A binder for this site on a putative bacterial two-component response regulator had to solve a problem of mixed chemistry. Hydrophobic side chains lay among polar and charged ones, spread over helices and neighboring loops. Covering such a surface buries grease, but it also strips water from polar groups that then need new partners.

Target sequence: MPAKVLIVDDEANIVISLEFLMQQAGYEVAIARNGEEALEQIENFRPDLILLDVMLPGVNGFDILQRVRQHASLHELPVIMLTAKGREVEVTKGLALGANAYITKPFSTRNLLEEVRRQLDACRQMDADKKHETLTD

Starting binder, a 91-residue minibinder: SRKERRKKFLRFFRKYIGGYGEEFERFLERMAEEVAELKREFEGRDDFEEYFREFKKIFERLFREEGLEKKIPEELAKQILWVMYVYFQLQ

All structures and binding effects described here were computed, and would need experimental confirmation.

## Variant 1: positions 48 and 87

Phe48→Asp/Tyr87→Lys replaced two binder aromatics, one in helix 3 against the target's Ser108 and one in helix 4 against its Phe20. Following these edits, the binder was predicted to bind far less tightly than the starting design, which remained the running best. No reliable docked arrangement emerged. Placing charges at two packing positions was probably costly, though their shares could not be separated.

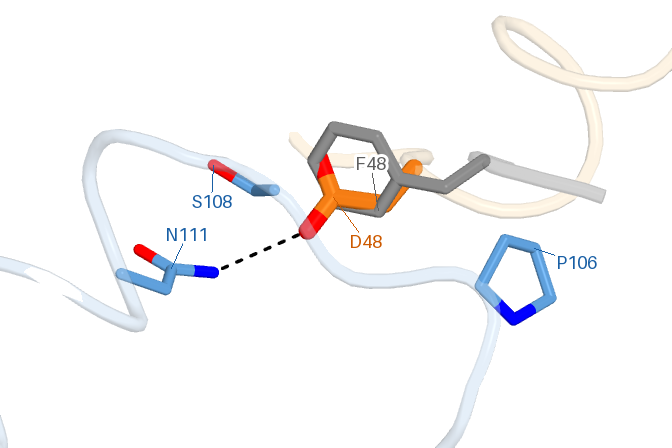
Phe48→Asp near the target's Pro106, Ser108 and Asn111, with the old side chain gray, the new one orange and target residues blue. The close-ups each come from a single predicted structure, whose polar contacts are dashed; the text goes by what most predictions agree on, which may be fewer bonds.

## Variant 2: positions 16 and 49

In Tyr16→Lys/Glu49→Gln, the binder's helix 1 tyrosine had rested on the target's Ile16, while its helix 3 glutamate had touched Pro106 and formed a salt bridge with Lys85. Predicted affinity improved, and both edits were carried forward. Lys16 still packed on the target's Ile16, and Gln49 kept the Pro106 contact while hydrogen bonding to the backbone of Lys105. A neutral amide may have been cheaper to bury than a carboxylate, but either edit could have supplied the gain.

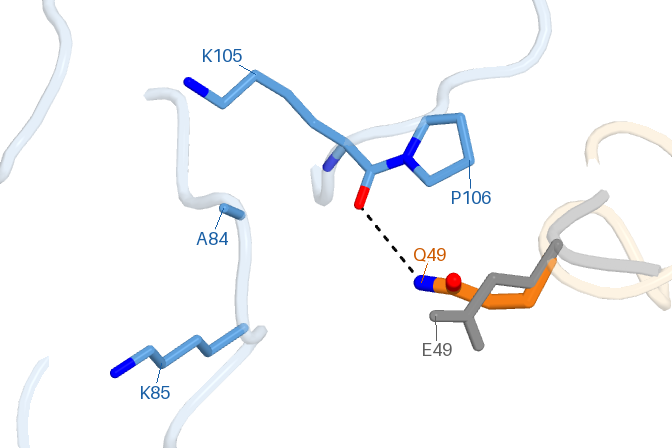
Glu49→Gln beside the target's Lys85, Lys105 and Pro106.

## Variant 3: position 85

Tyr85→Val shortened a helix 4 residue that had packed on the target's Pro106 and hydrogen bonded to the Phe107 backbone. The modeled complex suggested looser binding than the running best, and the edit was dropped. Valine made no lasting contact, apparently too short to reach the loop. The binder's Phe48 gained contacts there, but its Val86 lost the target's Ser17 and Thr109, and its Gln89 lost a backbone hydrogen bond.

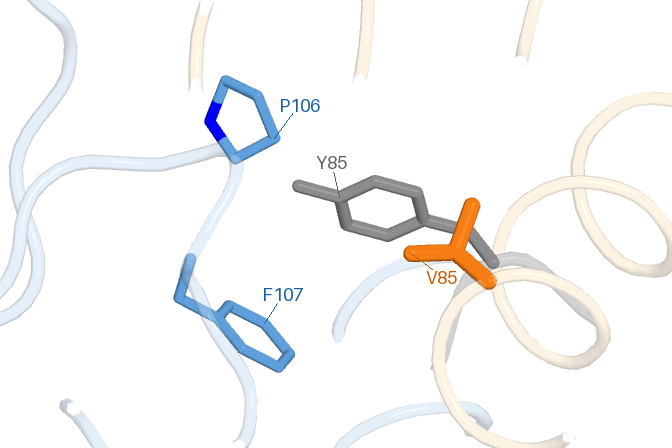
Tyr85→Val opposite the target's Pro106 and Phe107.

## Variant 4: position 48

Phe48→Met was evaluated next, exchanging the binder ring that lay on the target's Ser108. The result was predicted to be a far tighter binder and became the running best. Methionine packed on Phe107 as well as Ser108. Its flexible, nonpolar chain presumably fitted this loop more closely than a rigid ring could.

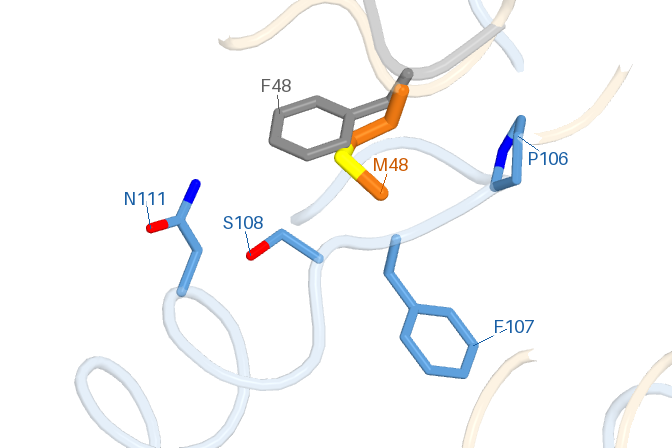
Phe48→Met alongside the target's Pro106, Phe107, Ser108 and Asn111.

## Variant 5: position 79

Gln79→Phe altered a binder residue in helix 4 that had leaned on the target's Ile16. After this edit, binding was expected to be much weaker, so glutamine stayed. Phenylalanine also packed on Ile16, leaving the loss unexplained by contacts. A bulky, nonpolar ring may have been a poor neighbor for the target's polar Asn13.

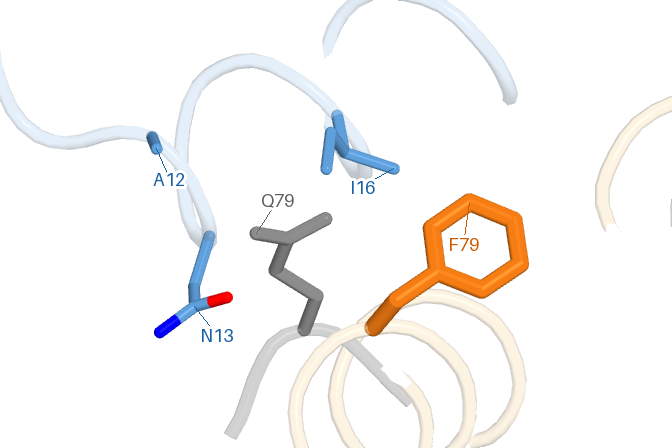
Gln79→Phe near the target's Ala12, Asn13 and Ile16.

## Variant 6: position 46

Asp46→Glu lengthened an acidic side chain in a binder loop that had no persistent contact with the target. Computed affinity showed essentially no departure from the running best, which was retained. Glutamate found no partner either, as might be expected of a conservative change outside the interface.

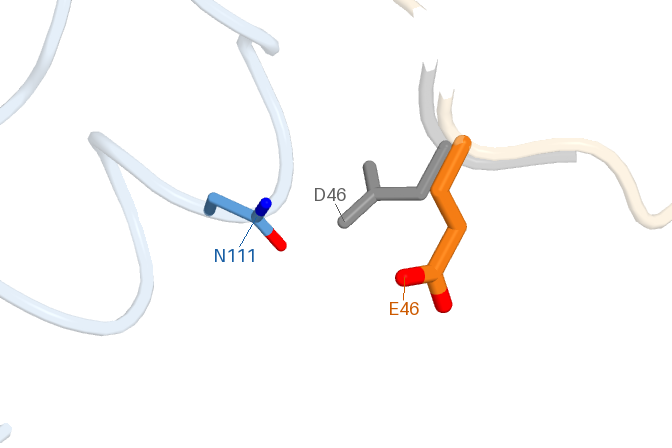
Asp46→Glu with the target's Asn111.

## Variant 7: position 89

Gln89→Phe removed a helix 4 amide that had hydrogen bonded to the backbone of the target's Phe107 and Thr109, and had also packed against and bonded to the Thr109 side chain. Modeling suggested that this greatly loosened binding, and the edit was discarded. The binder could no longer be placed with confidence. A phenyl ring cannot replace those hydrogen bonds, so it probably left polar groups unsatisfied while crowding the loop.

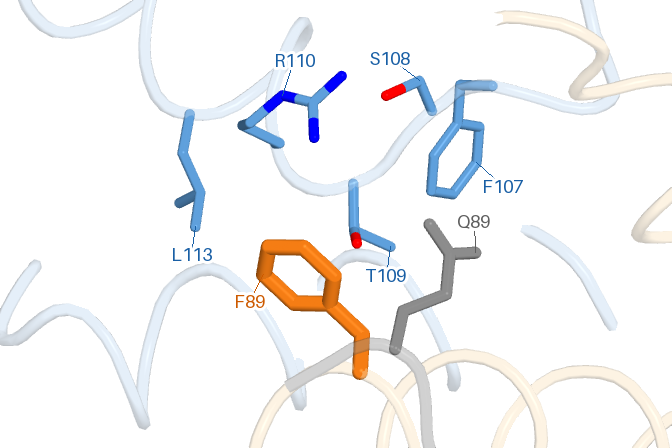
Gln89→Phe beside the target's Phe107, Ser108, Thr109 and Arg110.

## Variant 8: positions 12 and 87

Phe12→His/Tyr87→Val changed two binder rings that had both touched the target's Phe20, with Phe12 of helix 1 also covering Ile16. This variant was predicted to be a far looser binder and was set aside. Val87 still reached Phe20, but His12 had no stable contact, and the binder's Lys16, Val86 and Leu90 each lost one. Smaller or more polar side chains likely covered the hydrophobic patch less well, although neither edit was tested alone.

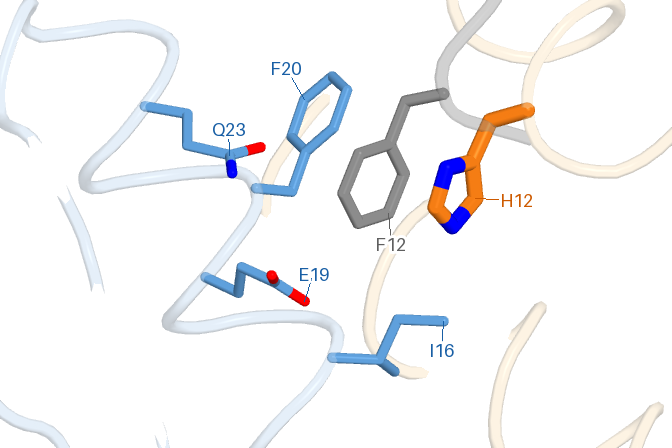
Phe12→His facing the target's Ile16, Glu19, Phe20 and Gln23.

## Variant 9: positions 16 and 85

In Lys16→Arg/Tyr85→Lys, the binder's lysine had lain on the target's Ile16, and its tyrosine on Pro106 and Phe107, with a hydrogen bond to the latter's backbone. With these edits, the binder was expected to hold the target much less tightly, and neither was kept. Arg16 preserved the packing and formed a salt bridge with Glu19. Lys85 made no sustained contact, however, and the binder's Met48, Gln49 and Trp82 each lost a contact with the target's loops. The earlier valine result made removal of the ring the likelier cause.

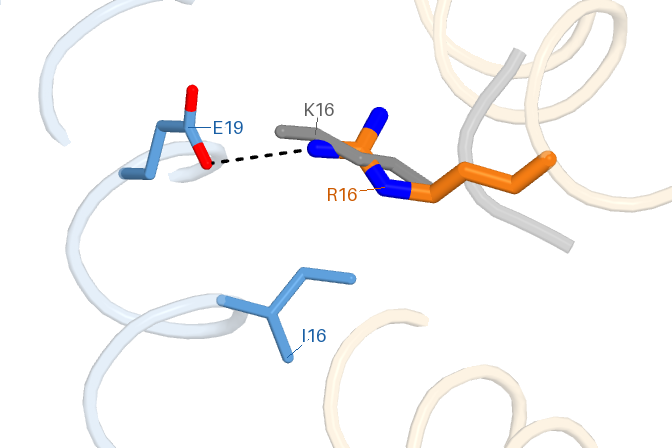
Lys16→Arg near the target's Ile16 and Glu19.

## Variant 10: position 48

Met48→Ile revisited the binder residue lying on the target's Phe107 and Ser108. Estimated affinity rose, making this the new running best. Isoleucine held both contacts, while the binder's Trp82 gained one with Phe107 and its Ile17 reached the target's Ile16. A compact, branched side chain may have offered similar packing with less flexibility to surrender on binding.

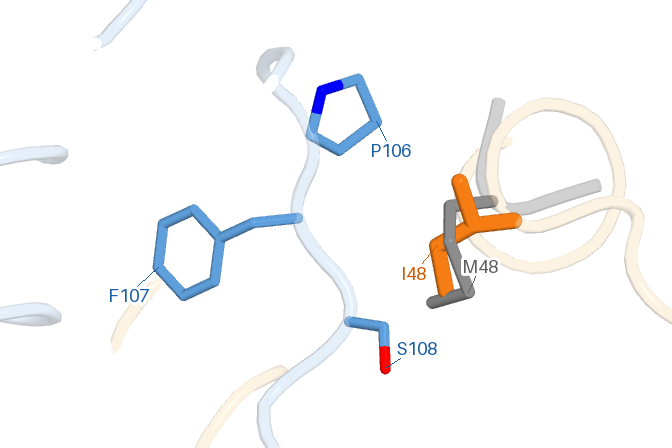
Met48→Ile against the target's Pro106, Phe107 and Ser108.

## Variant 11: position 86

Val86→Phe enlarged a helix 4 residue nestled among the target's Ser17, Phe20, Leu21, Phe107 and Thr109. The model indicated much looser binding, and valine was retained. No dependable complex was found. Valine appeared to fill this hollow already, so a ring would probably have pushed the two surfaces apart despite being suitably hydrophobic.

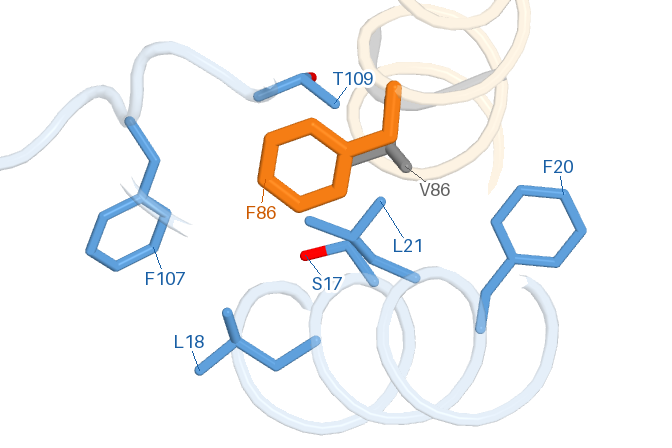
Val86→Phe among the target's Ser17, Phe20, Leu21, Phe107 and Thr109.

## Variant 12: positions 8 and 90

Lys8→Asn/Leu90→Met involved binder residues in helices 1 and 4 that had both touched the target's Gln24, with Leu90 also resting on Leu21. The resulting design was a tighter binder in the prediction, and both edits were adopted. Asn8 only grazed Gln24, Met90 kept leucine's partners, and the binder's Val83 lost contact with the target's Ile16. These contacts did not explain the gain, though methionine may have adapted better to this partly polar edge.

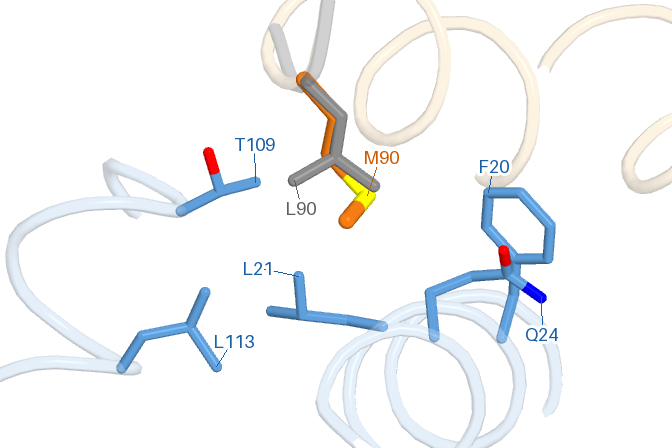
Leu90→Met near the target's Phe20, Leu21, Gln24 and Thr109.

## Variant 13: position 12

Phe12→Lys replaced the binder ring spanning the target's Ile16, Glu19 and Phe20. Following this edit, predicted binding was far weaker, and the running best stood. Lys12 still touched Ile16 and Phe20, and the binder's Val83 gained contacts. But the binder's Lys16 and Ile17 both left the target's Ile16, and Lys16 lost the salt bridge it had by then formed with Glu19. Together with the histidine variant, this suggested that a broad nonpolar ring supported the neighboring contacts of helix 1.

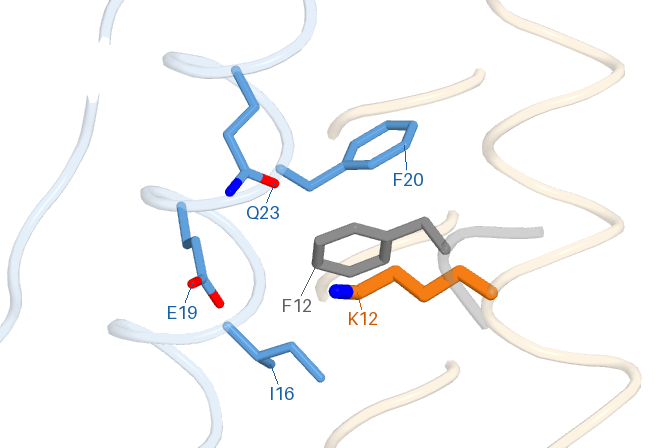
Phe12→Lys opposite the target's Ile16, Glu19, Phe20 and Gln23.

## Variant 14: positions 49 and 90

Gln49→Glu/Met90→Leu restored two starting residues of the binder, where glutamine had been touching the target's Lys85 and Pro106, and methionine its Leu21 and Gln24. Computed affinity declined sharply, and the reversions were rejected. All those contacts persisted, and Glu49 even regained its salt bridge with Lys85. An ion pair does not always repay the cost of removing water from its charges, but the loss could equally have come from position 90.

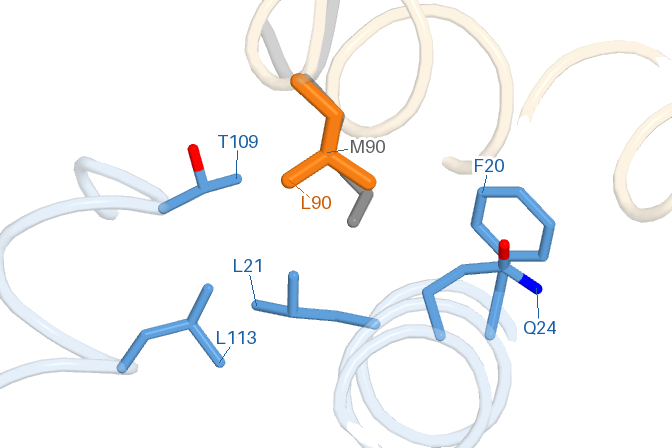
Met90→Leu beside the target's Phe20, Leu21, Gln24 and Thr109.

## Variant 15: positions 19 and 85

Gly19→Asp/Tyr85→Phe changed a binder loop residue with no regular target contact and removed the hydroxyl from the ring that packed on the target's Pro106 and Phe107 and bonded to the Phe107 backbone. The modeled complex suggested about the same binding, so the running best was unchanged. Asp19 stayed clear of the target, while Phe85 lacked the hydrogen bond and only brushed the loop. Given the valine and lysine results, aromatic bulk seemed more important than the hydroxyl, unless Asp19 masked a loss.

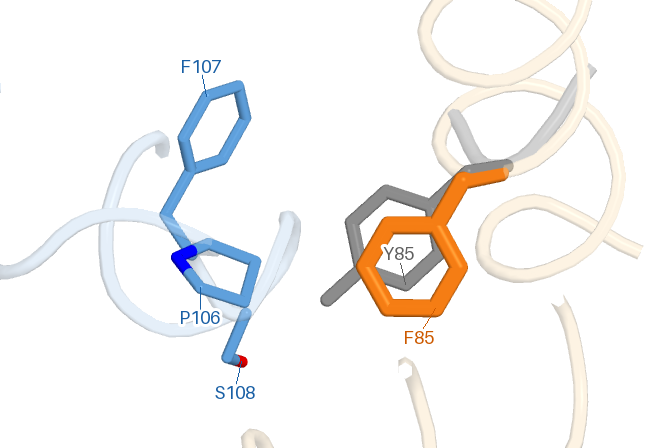
Tyr85→Phe near the target's Pro106, Phe107 and Ser108.

## Variant 16: position 16

Lys16→Ala trimmed the binder side chain that packed on the target's Ile16 and paired with its Glu19. The outcome was a far looser binder by prediction, and lysine was kept. Alanine made no enduring contact. The binder's Phe12, Ile17 and Trp82 each lost a contact, and gains at Asn8 and Val83 did not make up the deficit. Lysine probably served twice over, with its hydrocarbon stem on the isoleucine and its charged tip at the glutamate.

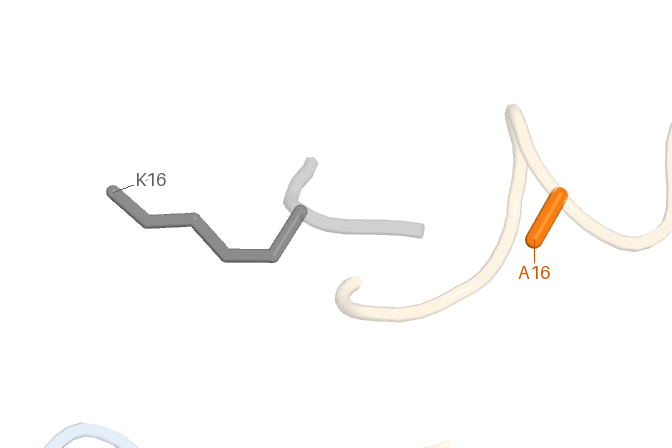
Lys16→Ala, with the old binder laid onto the new pose and no target residue close enough to be drawn.

## What the target wanted

The best design overall was variant 12, which carried Lys8→Asn/Tyr16→Lys/Phe48→Ile/Glu49→Gln/Leu90→Met. It was predicted to bind far more tightly than the start, with a confidently modeled interface.

Final binder: SRKERRKNFLRFFRKKIGGYGEEFERFLERMAEEVAELKREFEGRDDIQEYFREFKKIFERLFREEGLEKKIPEELAKQILWVMYVYFQMQ

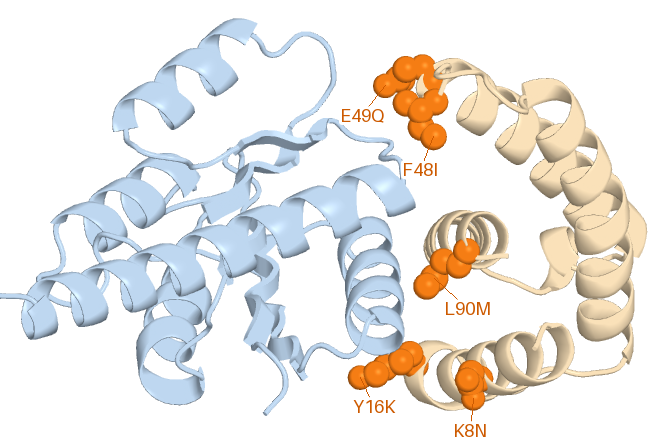
The whole final complex, with the target pale blue, the binder pale orange and side chains that differ from the start as orange spheres.

On the target's helical face, the predictions favored a small hydrophobic residue at binder position 86, a nonpolar ring at 12 over Ile16 and Phe20, and a long, positively charged side chain at 16 reaching Glu19. The binder's Phe9, Val83 and Tyr87 completed the cover of Phe20, and its Trp82 bridged helix and loop, though none of these was varied alone.

Along the target's stretch from Pro106 to Thr109, the predictions favored an aliphatic residue at binder position 48, with isoleucine the best of those tried, an aromatic ring at 85, and a hydrogen-bonding glutamine at 89. Gln49 and Met90 were preferred together over glutamate and leucine. The changes to avoid, on this computed evidence, were phenylalanine at 79, 86 or 89, loss of the rings at 12 or 85, truncation at 16, and charging 48 and 87 together.